Mutations in a minibinder against a bacterial PilZ domain-containing protein

Target, a PilZ domain-containing protein: MKLRIRGDSIRLRLTQGEVAALAEGGIVEESTGFGDARFSYAITFGGVSLAAKLAGARIEVSVPADVGRAWAVGDTVGIEGVQPAGEGRTLRILVEKDFACLTTRPHEDDADAFPNPNTTC

Starting binder: SQMMAELEQAEKNYGLLQQQILDYLEDNAGTISPEAEAQAYKNLIELYKAYLRKLEEIRRKYQ

Folding the sequences together gives this model.
Amino acid sequence: MKLRIRGDSIRLRLTQGEVAALAEGGIVEESTGFGDARFSYAITFGGVSLAAKLAGARIEVSVPADVGRAWAVGDTVGIEGVQPAGEGRTLRILVEKDFACLTTRPHEDDADAFPNPNTTC
Amino acid sequence: SQMMAELEQAEKNYGLLQQQILDYLEDNAGTISPEAEAQAYKNLIELYKAYLRKLEEIRRKYQ
């Protein structure tokens, strides 16, 4: 699972296996070790809105189960949420499928990426 | 209408897929090989062609 943060914008990109794990009621998570601490981010299907929270050194994203399951099996690439970020600011949250053949990254395995909808990939 | 909903979804999907390619180009600017850069631009073109075909398919469905 890939994380991109830019200001008050959070984006998660999930592979086909990761989306399937969520649809089966699982959790998808990643962590990065800094020696004395670990940073983590996770997504689950649950809650009442598409939302993110910061709990210590962990970002937790939730997607309502009905919305998440429809997204997982349908043609929708991504789903969005917005929430207050404090001080009149808005946090934007995007959860999307990671598509094969759209990018070439020598340090990443994209074998589990979603099939490119373009047949000339 | 159902047609308008499908057209909106196709446009949103196109925008998100386009952004994945643009993010790749931005993240790898200055280190990307000419071959990978050329392939990314080709992917943008093919993505746009696929989007136009999807729009025509949707409009034809509701003729």

All structures and effects on binding described here were computed, and none has been tested experimentally.

1. The binder's Q20→F, R53→L variant was predicted to perform far worse against the target than the starting design. Q20, on helix 1, had rested against target R13 and hydrogen-bonded to the backbone of target K97 and F99, while R53, on helix 2, only grazed target N118. No reliable bound structure emerged. Phenylalanine cannot make those hydrogen bonds, which may explain the loss.

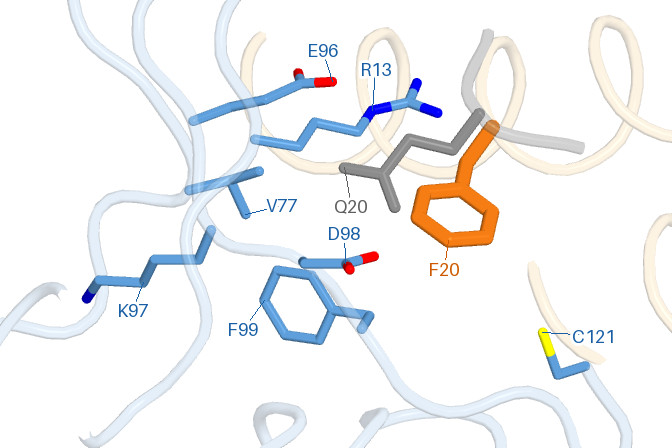
Q20→F, with the old side chain in gray, the new one in orange, and target residues including R13, K97 and F99 in blue. Only one of the repeated predictions is pictured each time, with dashes for its possible hydrogen bonds; the description keeps to bonds found in a majority of the models.

2. Q20→M with E26→M: predicted binding deteriorated versus the start. M20 lay against target R13, E96 and F99 but made no backbone hydrogen bonds, suggesting that filling the space was not enough. Further along helix 1, position 26 lost its faint contact with target R4, and binder D23 stopped packing against target R4 and R13.

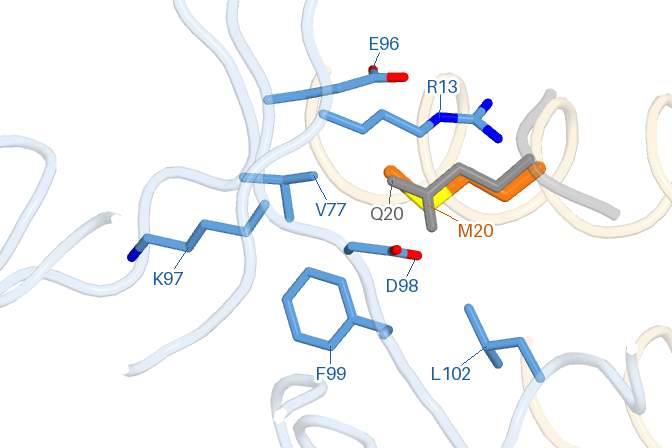
Q20→M beside target R13, E96, K97 and F99.

3. In silico, the affinity of the Q20→S, I21→A variant declined relative to the start. Serine, probably too short to reach the target backbone, lost glutamine's hydrogen bonds, and A21 only brushed target L102, against which isoleucine had packed. The binder shifted, bringing its L47 onto L102 and costing its D23 the packing against target R13.

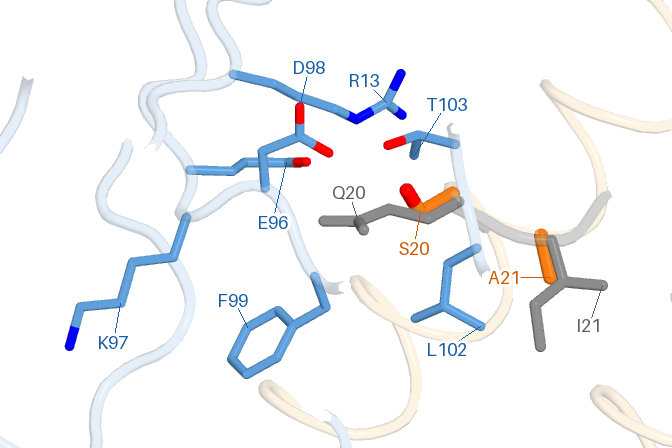
Q20→S and I21→A with target R13, F99, L102 and T103.

4. With L17→F and I21→V on helix 1, the modeled association seemed weaker than at the start. F17 kept leucine's contacts with target V77 and F99 and added target L102, which binder V21 and L47 also met. These contacts do not explain the decline.

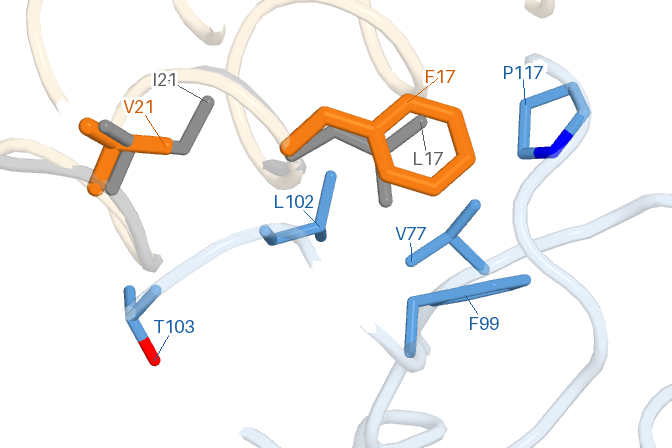
L17→F and I21→V near target V77, F99 and L102.

5. Carrying N13→V and R53→K, the binder was expected to bind far less readily than the starting design. N13, on helix 1, had packed against target V77 and hydrogen-bonded to the backbone of target D75 and V77. The variant could not be placed with confidence. Losing that amide seems a likelier cause than the conservative change at peripheral R53, though the two were not separated.

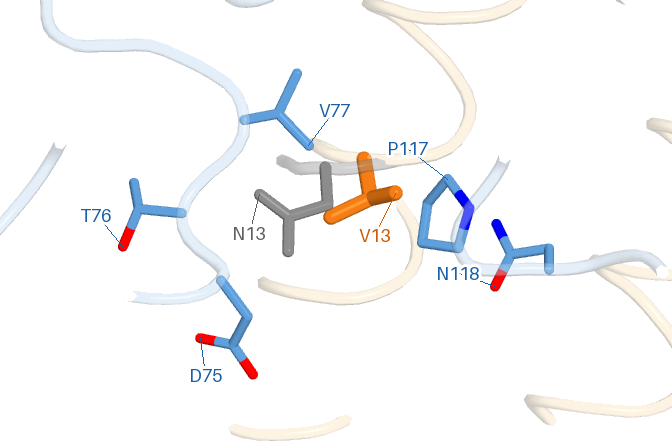
N13→V beside target D75, T76 and V77.

6. The L16→Y, Q20→K variant performed far worse than the start in the predictions. L16, on helix 1, had sat against the hydrophobic target residues V77 and L94. Tyrosine brought a hydroxyl to that position, and lysine replaced the Q20 amide with a positive charge near target R13. Either could have hurt, but there was no dependable complex to inspect.

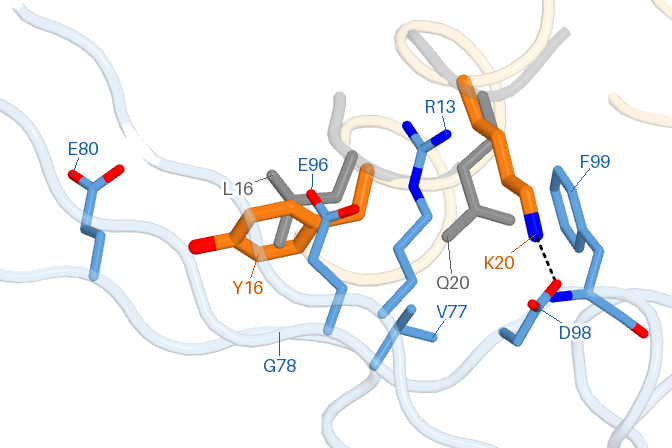
L16→Y and Q20→K with target R13, V77, G78 and E96.

7. N13→M with Y24→M: computed binding deteriorated sharply versus the start. M13 still touched target V77 but lacked the backbone hydrogen bonds, again hinting that the amide mattered. At the other end of the helix 1 interface, M24 met target R105 where tyrosine had met T103, which may also have contributed.

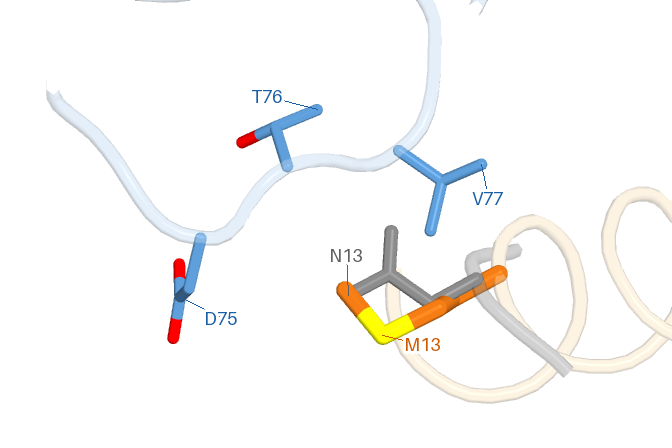
N13→M next to target D75, T76 and V77.

8. In silico, the affinity of the L16→F, E26→N variant improved over the start. F16 retained target V77 and L94 and also reached G78 and E96, while N26 gave up a marginal contact with target R4. The broader ring plausibly covered this patch of strand and loop more fully. Both mutations were carried forward in the best design so far.

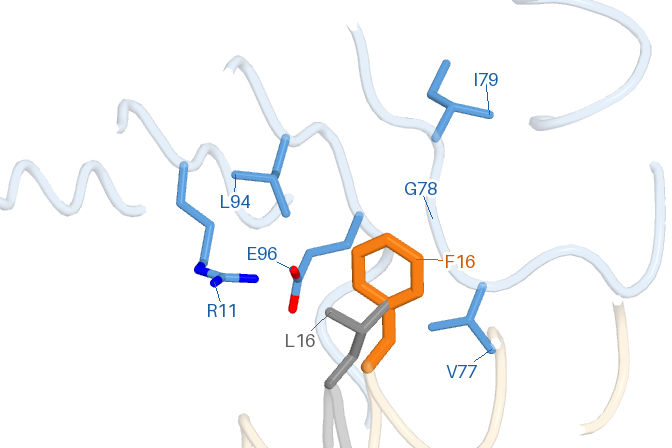
L16→F with target V77, G78, L94 and E96.

9. With Q20→W and A50→K, the predicted association seemed much weaker than in design 8. There, Q20 had hydrogen-bonded to target E96 as well as the K97 and F99 backbone, and A50, on helix 2, had no lasting contact. The variant gave no credible binding mode. Tryptophan probably could not reproduce glutamine's bonds, although the lysine may share the blame.

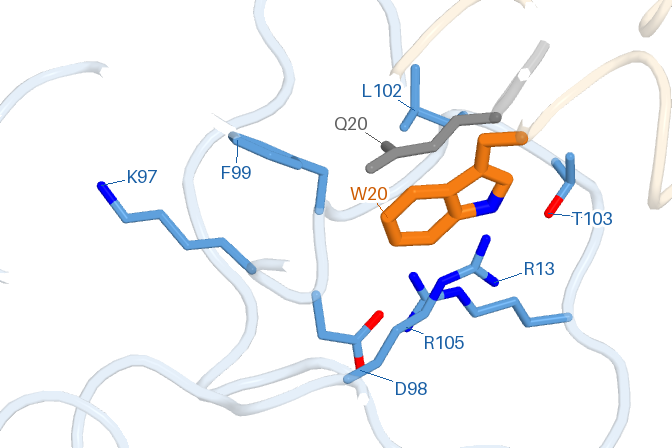
Q20→W among target R13, K97, F99 and L102.

10. Given N26→E and A50→S, the binder was predicted to bind more readily than design 8. Neither position had held a steady contact in that design. Now the restored glutamate formed salt bridges with target R4 and R6, and the serine hydrogen-bonded to target N118. Either or both could account for the gain. This became the best design so far, carrying F16, E26 and S50 forward.

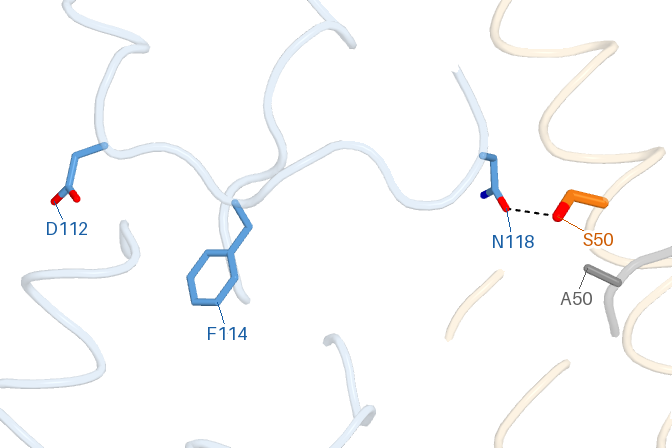
A50→S near target D112, F114 and N118.

11. Against the target, the Q20→H, Y24→Q variant was computed to perform worse than design 10. H20 packed against target R13, D98 and L102 without glutamine's hydrogen bonds. Y24 had lain along target T103 and T104, bonding to the T104 backbone, whereas Q24 met L102 and T103 and bonded to the L102 backbone. The binder moved, and an added salt bridge from its D23 to target R11 apparently did not compensate.

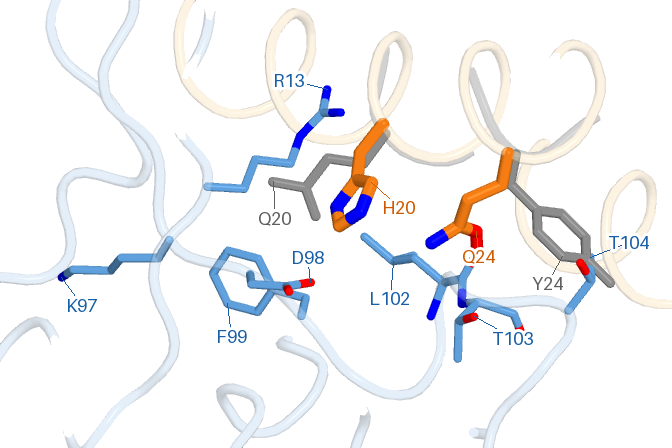
Q20→H and Y24→Q with target R13, D98, L102, T103 and T104.

12. D23→P with L47→F: modeled binding fell steeply versus design 10. D23 had packed against and formed salt bridges with target R4 and R13, while L47, on helix 2, only skimmed target N118. No trustworthy complex resulted. Proline removes the charge and tends to distort helices, making it the likelier culprit.

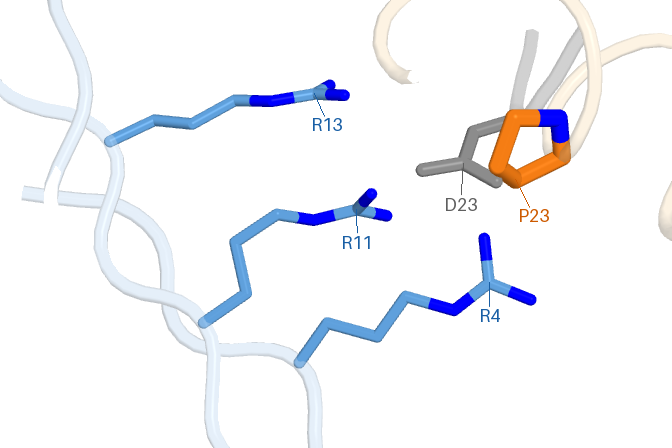
D23→P beside target R4, R11 and R13.

13. In silico, the affinity of the F16→I, E26→K variant dropped far below that of design 10. F16 had covered target V77, G78, I79, L94 and E96, but isoleucine kept only V77 and E96. K26 lost the salt bridges to target R4 and R6, which would be expected to repel it. The binder also shifted, and its D23 no longer packed against target R13.

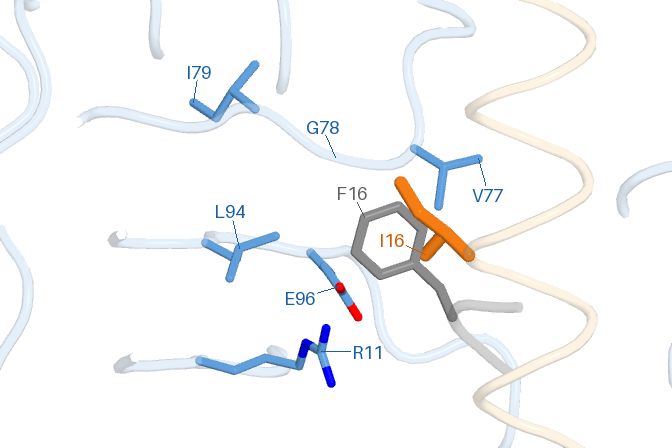
F16→I with target V77, G78, I79, L94 and E96.

14. With Q18→E and R59→Y, the predicted association seemed to hold at about the level of design 10. Neither position 18 on helix 1 nor position 59 on helix 2 engaged the target steadily before or after, which probably explains the tolerance. The mutations were not kept.

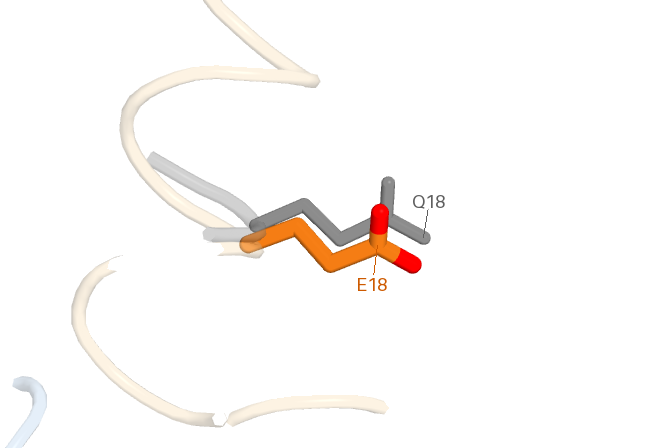
Q18→E, with no target residue close enough to be drawn.

15. Bearing L17→R and D23→S, the binder was expected to bind far less readily than design 10. R17 still lay against target V77 and F99, but put a charge on a hydrophobic surface. S23 offered a hydrogen bond to target R4 in place of aspartate's salt bridges to R4 and R13. The binder changed position, and both mutations plausibly contributed to the loss.

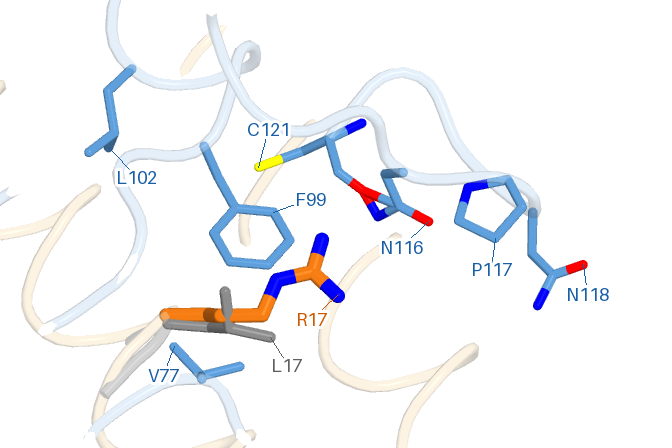
L17→R near target V77, F99 and L102.

16. The F16→L, Y41→K variant was predicted to perform worse than design 10. Leucine kept target V77, G78 and L94 but lost I79 and E96, while position 41, on helix 2, had no stable contact either way. New contacts from binder D23 to target R11 and binder N43 to target L102 apparently fell short of offsetting the smaller side chain, though an effect of K41 cannot be excluded.

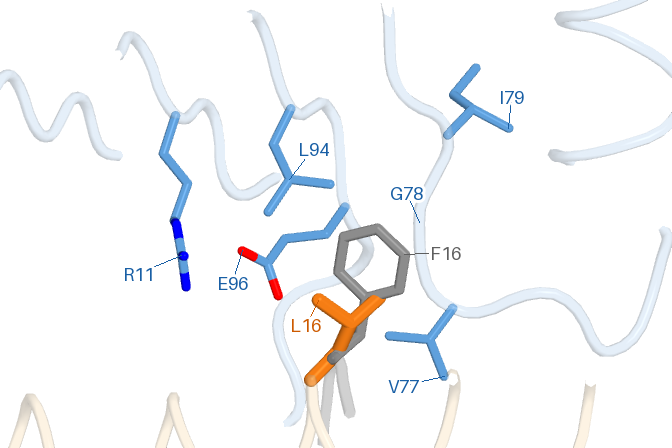
F16→L with target V77, G78, I79, L94 and E96.

Design 10 was the best overall, with a confidently modeled interface and far better predicted binding than the start. Its net mutations were L16→F and A50→S.

Final binder: SQMMAELEQAEKNYGFLQQQILDYLEDNAGTISPEAEAQAYKNLIELYKSYLRKLEEIRRKYQ

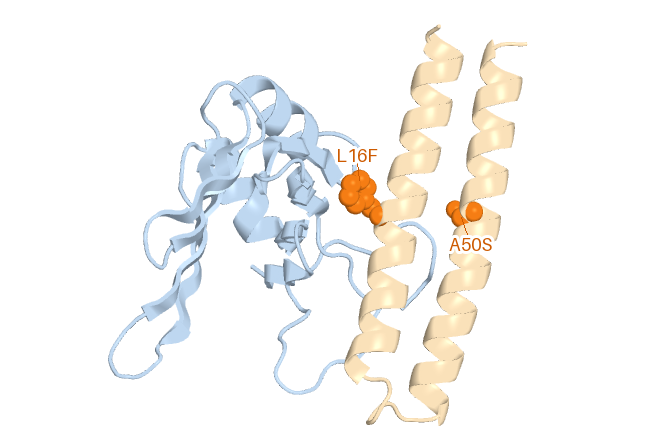
The final complex, with the target in pale blue, the binder in pale orange, and side chains that differ from the start as orange spheres.

Because mutations came in pairs, the preferences at single positions are inferences. The predictions favored a binder whose helix 1 presented amides to the target backbone: N13 to target D75 and V77, and Q20 to target K97 and F99. Every design that replaced either fared worse. Around these they favored hydrophobic side chains, with aromatic F16 over the target's V77, I79 and L94 patch, L17 against target V77 and F99, I21 against target L102, and Y24 along target T103 and T104. Acidic D23, E26 and D27 complemented the target's R4, R6 and R13. Helix 2 added small polar partners, N43 for the backbone of target C101 and S50 for target N118.

The predictions disfavored designs with a positive charge at binder position 17, 20 or 26, a smaller side chain at 16 or 21, or proline or serine in place of D23. Extra bulk at 17 or 20 brought no predicted benefit.